Side-chain swaps in a nanobody designed against Streptomyces chitinase

Target, a Streptomyces chitinase: HAGFGRRSGETHQRRRWQSAPGRPYKAAGDALGLNLLGNPWLVQNDSAVAWKTALWYWNTQKGPGSMTGHNAMVTGAGFGHTIRSINGSLECDGRNPAQVQSRVTAYQRFVQILGTSAGGNLYC

Starting nanobody, numbered sequentially along the chain: QVQLQESGGGLVQAGGSLRLSCAASGSTSGIFLDGWYRQAPGKEREFVAAIYWDGSTDYADSVKGRFTISRDNAKNTVYLQMNSLKPEDTAVYYCAVLRIGGTAEAYWGQGTQVTVSS

Computed backbone of the complex, before any changes:
Amino acid sequence: HAGFGRRSGETHQRRRWQSAPGRPYKAAGDALGLNLLGNPWLVQNDSAVAWKTALWYWNTQKGPGSMTGHNAMVTGAGFGHTIRSINGSLECDGRNPAQVQSRVTAYQRFVQILGTSAGGNLYC
Amino acid sequence: QVQLQESGGGLVQAGGSLRLSCAASGSTSGIFLDGWYRQAPGKEREFVAAIYWDGSTDYADSVKGRFTISRDNAKNTVYLQMNSLKPEDTAVYYCAVLRIGGTAEAYWGQGTQVTVSS
């Protein structure tokens, strides 16, 4: 790979990170400087850890989706991609349309409160 | 609110097998991982095995090759198949789930005793 230039979006290796020696919760811990896999109760006992872990996921992890929640929103790919990142394997593609709808409904209310547009591609 | 019910513990001879189950009820939003931890008397709770949303798994070195974690999504139940049990596997086994639907949240079961006699 010596001839390859820079990449945007660090998971560009085109494989699901699940096949790496992937310990996603370990990766969260490494990023935050904590042993989260060994001490999962840290998220219960420390709200900063709970929020930092969630923000780390939103910004760095695709989950079952094709992109992170952060990238779905900043690129305009649509709220449906965020649903897919969080819980797509259980909710998307007809698996739980009621739960998908509840997320879309809440999102639409929040964008109304913020005075902004919901954009397209709201469903998965 | 996730509630967890463990079962399958008991007394078993060394070299034997047990299968632990953990049935989850309540919200399934933001599923990140399901895992098993154990605590022997006088020791800290330690990681045993985890299964992630994508089906990938992780194991403590002390159990690799002997224990297998799996999940039945239709029953919302995670299993720990424990083979070739040793006396040092004696502990209370806890199932834990981590959800990231908002902040990261962890939920624990009550624990099930596994005792391996020599």

All structures and effects on binding were computed, and none was measured experimentally.

Round 1. Swapping Asp58→Leu in the binder's CDR2 greatly reduced predicted binding. The aspartate had rested against target Arg23 and formed a salt bridge with it, whereas the leucine variant could not be placed reliably. Loss of the charge pair was a plausible cause. The starting design remained the template, the design on which further swaps were made.

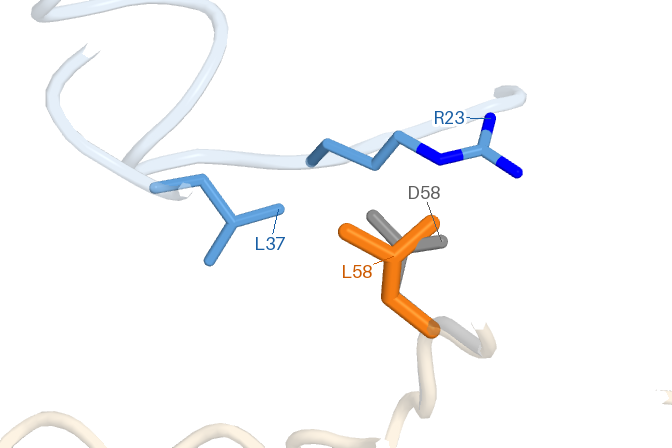
Asp58→Leu overlaid on the template's pose near target Arg23 and Leu37, with the old side chain gray, the new one orange and target residues blue. Each close-up shows one of several predicted models, with close polar atoms joined by dashes; a bond that most other predictions lack is treated as absent in the text.

Round 2. With Ser29→Leu in CDR1, predicted binding improved, and the variant became the template. Position 29 exchanged a hydrogen bond to target Arg103 for one from its backbone to target Asn87. Binder Ser27 gained a hydrogen bond to target Gln99, and binder Thr28 and Ile31 reached target Asn96 and Pro64, although binder Trp53 left target Tyr57. The benefit probably came from resettling the loop, since no packing by the leucine itself was seen.

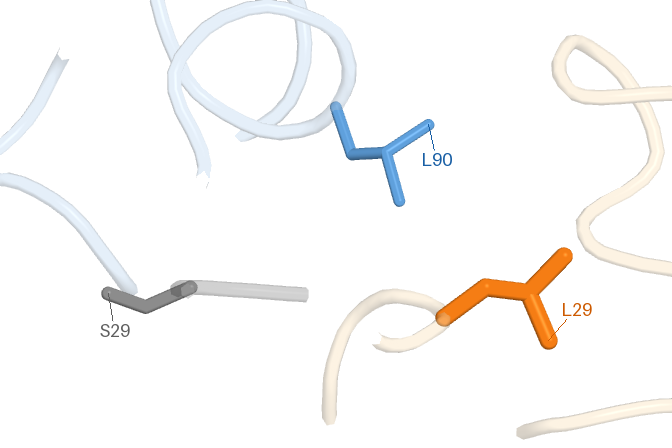
Ser29→Leu beside target Leu90, with the earlier binder superimposed on the new pose.

Round 3. Trp53→Ile in CDR2 made the design less likely to bind, by the model, and was dropped. The tryptophan had lain across target Gly63 and Pro64, but isoleucine reached only the proline. The broad ring apparently covered this loop better, and binder residues 27 to 29 also lost their new contacts.

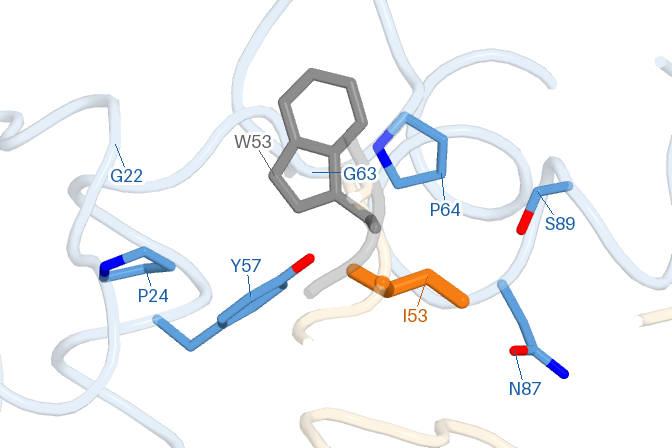
Trp53→Ile among target residues including Pro24, Gly63 and Pro64.

Round 4. The CDR3 swap Thr103→His left predicted binding essentially unchanged. Histidine sat against target Ala50 and Trp51 as threonine had, and losing a hydrogen bond from binder Asp54 to the target Gly22 backbone carried no evident net cost. The template kept threonine.

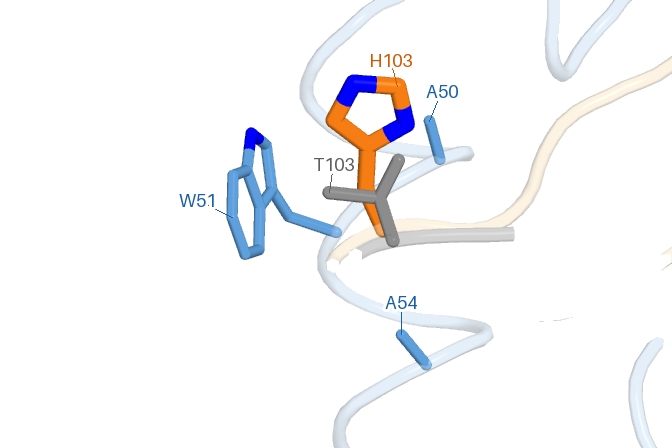
Thr103→His with target Ala50, Trp51 and Ala54.

Round 5. Tyr52→Asp in CDR2 reduced predicted binding and was not retained. Tyrosine had contacted target Gly22, Arg23 and Pro24; aspartate contacted Arg23, Pro24 and Tyr25 and hydrogen-bonded to the Tyr25 backbone. Some packing appeared elsewhere, but CDR1 lost contacts with target Asn87, Asn96 and Gln99, which may have outweighed the gains.

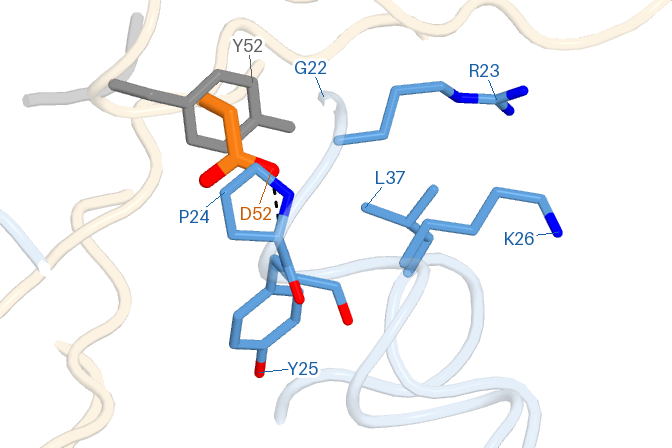
Tyr52→Asp alongside target Gly22 through Lys26.

Round 6. After Gly101→Trp in CDR3, the model rated binding less likely, so glycine stayed. Glycine had only grazed target Arg103, while tryptophan pressed against both Arg103 and Gln99. However, binder Ser27 lost its hydrogen bond to that same glutamine, and binder Leu29 its bond to target Asn87. The added bulk may have competed with CDR1.

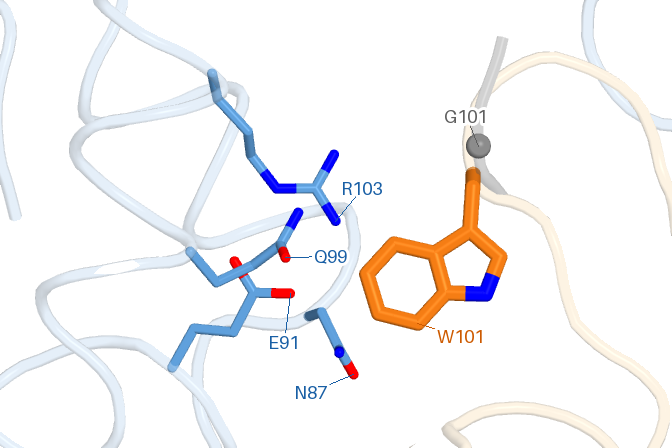
Gly101→Trp with target Asn87, Glu91, Gln99 and Arg103.

Round 7. Thr103→Ser in CDR3 made no appreciable difference to predicted binding, and the template stood. Serine preserved the contacts with target Ala50 and Trp51. Together with the histidine result, this suggested that the position accepted polar side chains of quite different sizes.

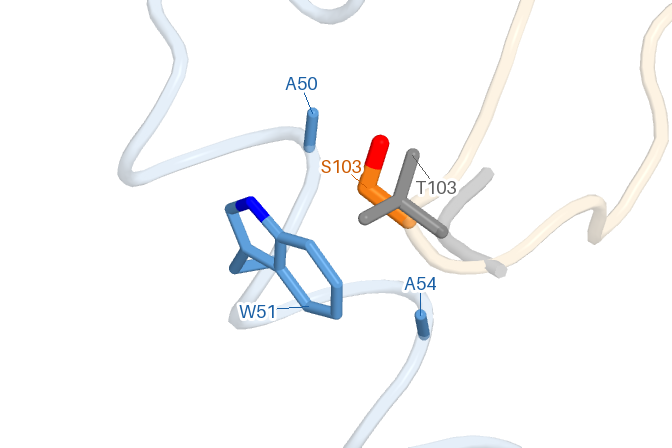
Thr103→Ser next to target Ala50, Trp51 and Ala54.

Round 8. Asp58→Arg in CDR2 sharply reduced predicted binding and was discarded. The salt bridge to target Arg23 was no longer possible, and the model found no dependable binding arrangement. Repulsion between the arginines could have contributed, although the leucine result suggested that removing the acid was enough.

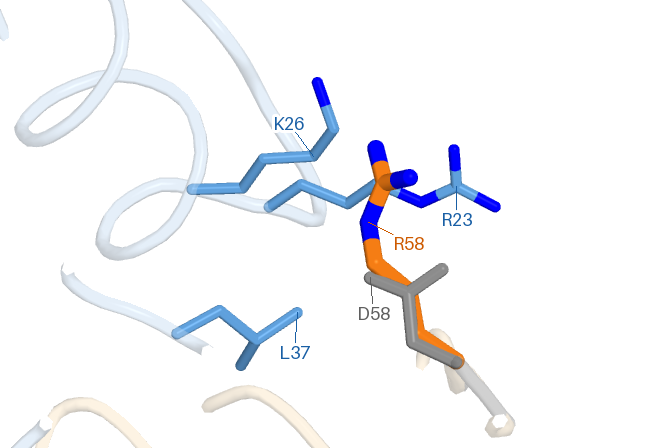
Asp58→Arg overlaid on the template's pose, with target Arg23, Lys26 and Leu37.

Round 9. Introducing Phe32→Tyr in CDR1 lowered predicted binding, and phenylalanine was kept. Its ring had nestled among target Pro24, Tyr25, Thr53 and Tyr57, whereas tyrosine held no consistent contact. This largely nonpolar pocket probably lacked room or a hydrogen-bond partner for the added hydroxyl.

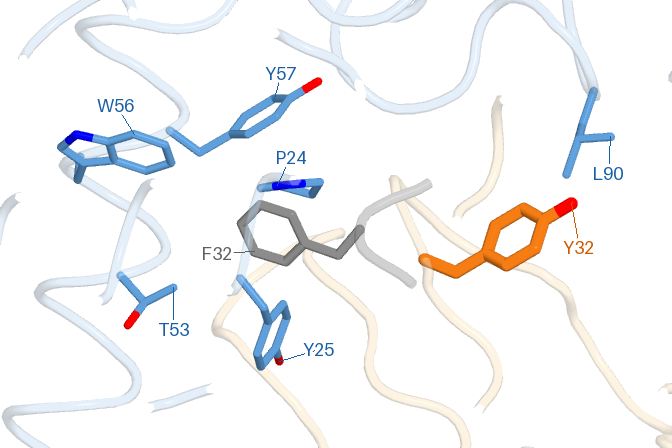
Phe32→Tyr with target residues including Pro24, Tyr25, Thr53 and Tyr57.

Round 10. The CDR2 variant Asp58→Gly was far less likely to bind, by the model, and was set aside. Glycine offered no side chain to pair with target Arg23, and the binder's placement became uncertain. That pointed to the missing carboxylate, more than crowding, as the problem shared by the swaps here.

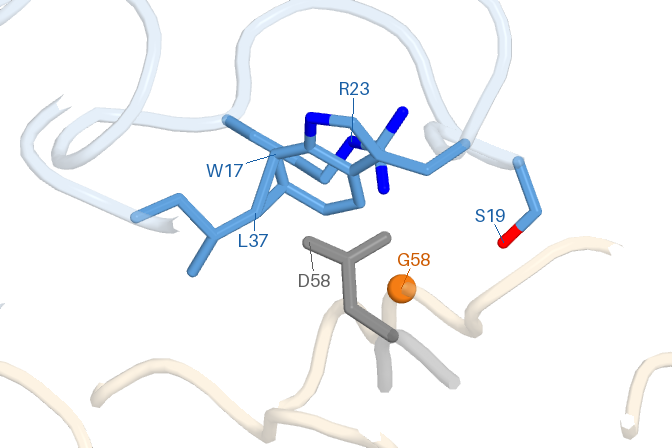
Asp58→Gly with target Trp17, Ser19, Arg23 and Leu37.

Round 11. Tyr52→Ser in CDR2 improved predicted binding and joined Leu29 in the template. The ring's contacts along target Gly22 to Pro24 gave way to a hydrogen bond with the Arg23 backbone. Binder Phe32 additionally reached target Ala28 and Leu36, while target Tyr25 gained contact with binder Ala50 and lost it with binder Leu98. A small, neutral side chain seemingly let the neighboring surfaces fit more closely.

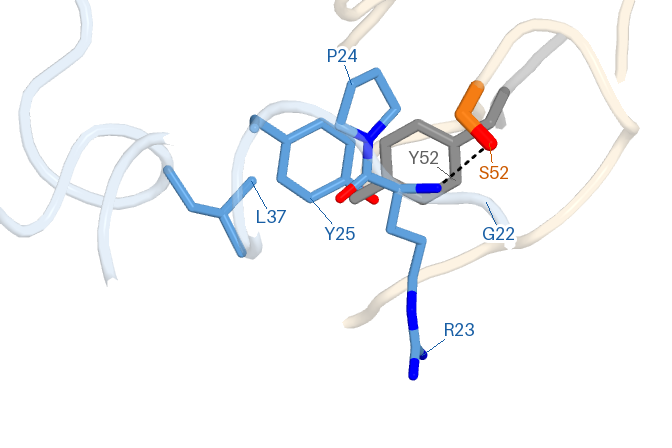
Tyr52→Ser beside target Gly22 through Tyr25 and Leu37.

Round 12. With Ile100→Thr in CDR3, predicted binding was reduced, so isoleucine remained. It had touched target Ala54, Tyr57 and Ile86, of which threonine retained only Tyr57. The smaller, more polar residue was presumably a poorer match for this hydrophobic helical surface.

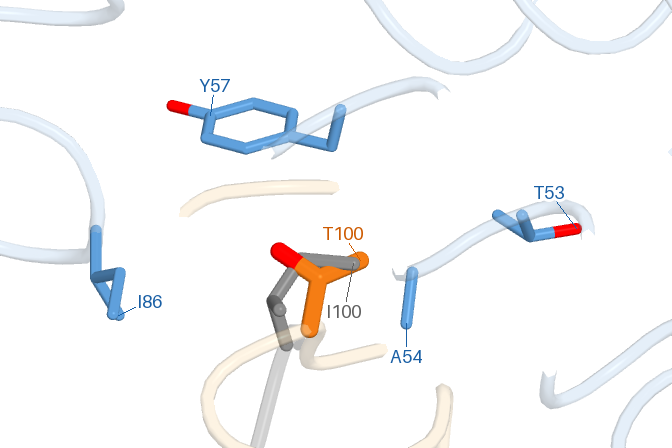
Ile100→Thr with target Thr53, Ala54, Tyr57 and Ile86.

Round 13. Asp58→Tyr in CDR2 caused a large drop in predicted binding and was not adopted. In the current template, aspartate formed salt bridges with target Arg23 and Lys26 and a hydrogen bond with Tyr25. Tyrosine still lay against target Arg23, Tyr25 and Leu37 and bonded to the Tyr25 backbone, but both salt bridges vanished, the binder shifted and its Thr28 lost contacts. Packing apparently could not replace the charge.

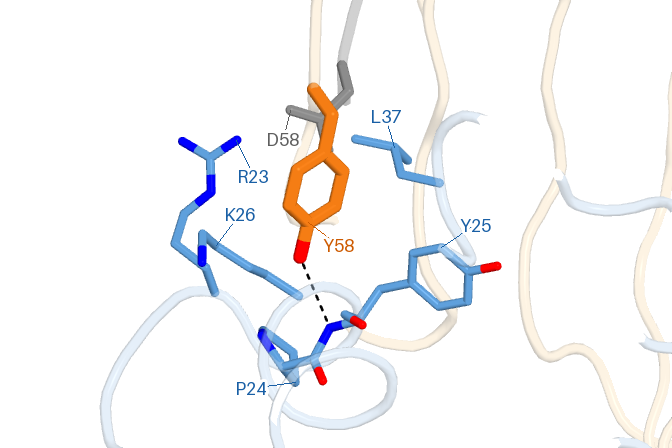
Asp58→Tyr near target Arg23 through Lys26 and Leu37.

Round 14. Swapping Ser27→Asp in CDR1 made binding much less likely in the model, leaving the template as it was. Serine had hydrogen-bonded to target Gln99, but aspartate found no stable partner. Binder Thr28 and Leu29 lost their bonds to target Glu91 and Asn87 as binder residues 30 to 32 formed new contacts. The acid may have rearranged the loop because it could not donate serine's hydrogen bond.

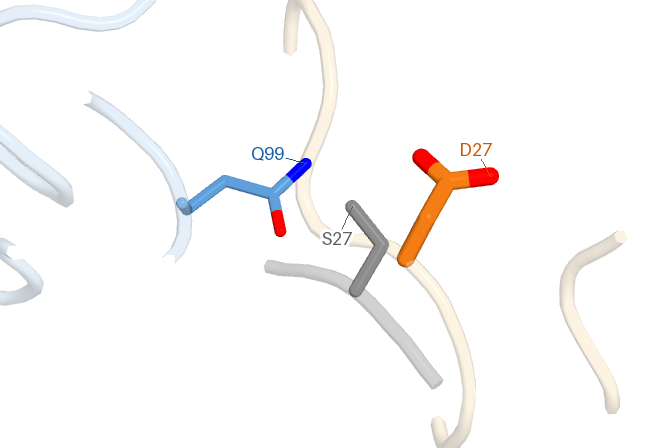
Ser27→Asp with target Gln99.

Round 15. Following Gly102→Lys in CDR3, predicted binding stayed about the same, and the swap was not carried forward. Both residues merely brushed target Trp51 and Ala54, suggesting that the lysine side chain had little to engage or obstruct.

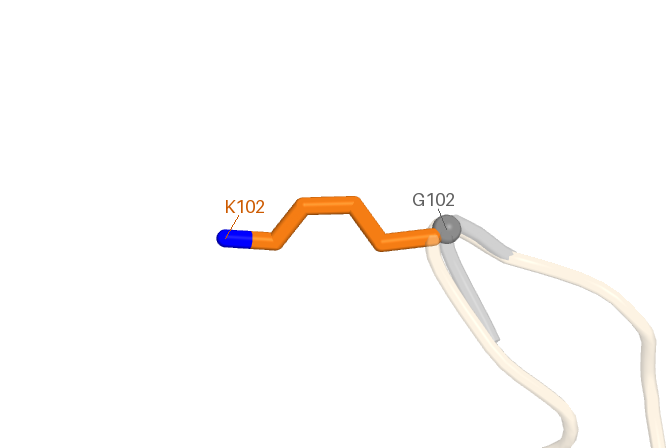
Gly102→Lys, with no target residue near enough to be drawn.

Round 16. Phe32→Tyr in CDR1, now made on the Ser52 template, strongly reduced predicted binding and was rejected. Phenylalanine had been surrounded by target Pro24, Tyr25, Ala28, Leu36, Thr53 and Tyr57; tyrosine made only glancing contact with Pro24. The penalty exceeded that in round 9, perhaps because there was a closer fit to lose.

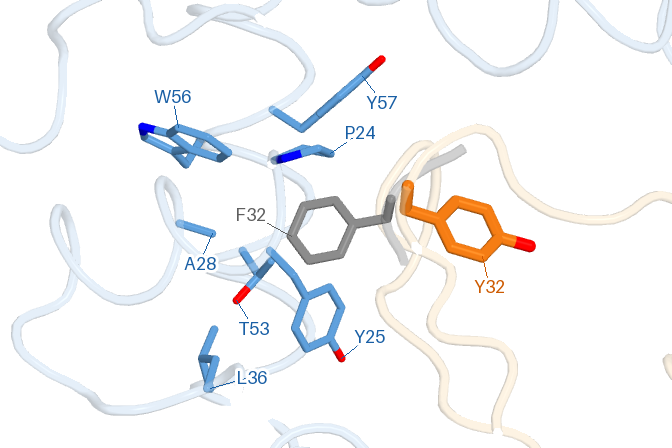
Phe32→Tyr with target residues including Pro24, Ala28, Leu36 and Tyr57.

Round 17. Ser52→His in CDR2 greatly reduced predicted binding, so serine was retained. Histidine spread over target Arg23, Pro24 and Tyr25 and hydrogen-bonded to the backbone of Tyr25 instead of Arg23. Binder Phe32 lost target Leu36, and binder Ala50 lost target Tyr25, consistent with a larger residue undoing the fit gained in round 11.

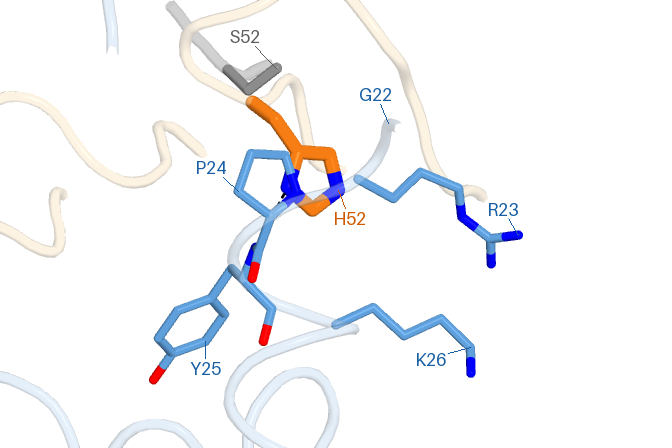
Ser52→His alongside target Gly22 through Lys26.

The best design combined Ser29→Leu and Tyr52→Ser. Its predicted binding was greatly improved over the start, although confidence in the modeled interface was only moderate.

Final nanobody: QVQLQESGGGLVQAGGSLRLSCAASGSTLGIFLDGWYRQAPGKEREFVAAISWDGSTDYADSVKGRFTISRDNAKNTVYLQMNSLKPEDTAVYYCAVLRIGGTAEAYWGQGTQVTVSS

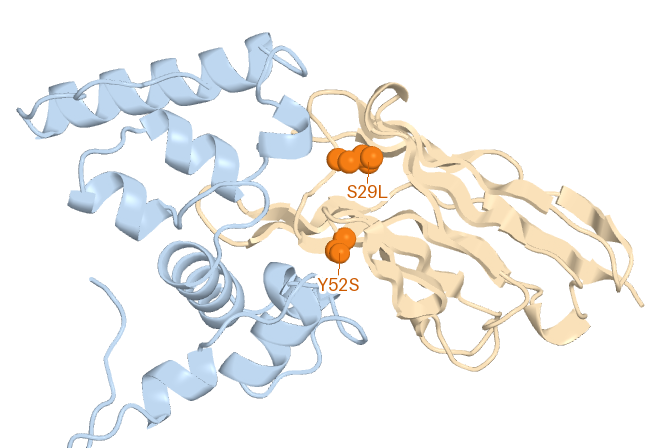
The whole final complex, with the target pale blue, the binder pale orange and the side chains from Ser29→Leu and Tyr52→Ser as orange spheres.

Against this target, the predictions favored an acid at binder position 58, facing target Arg23 and Lys26; every replacement tried for that aspartate was heavily penalized. They also favored hydrophobic packing by binder Phe32 in the pocket around target Tyr25 and Tyr57, binder Trp53 over target Gly63 and Pro64, and binder Ile100 against target Ala54, Tyr57 and Ile86. Small, neutral serine was preferred at binder position 52, while Ser27 and Leu29 supported a CDR1 arrangement that hydrogen-bonded to target Asn87, Glu91 and Gln99. Binder Tyr37, Phe47, Ala104, Ala106 and Trp108 also contacted the target but were never varied, and positions 102 and 103 tolerated the swaps tried without benefit.

The predictions argued against removing the charge at binder position 58, adding a hydroxyl at 32, placing aspartate at 27 or 52, putting bulky rings at 52 or 101, and shrinking the side chains at 53 or 100. Extra contacts at a swapped residue did not improve modeled binding when CDR1 lost its hydrogen bonds in exchange.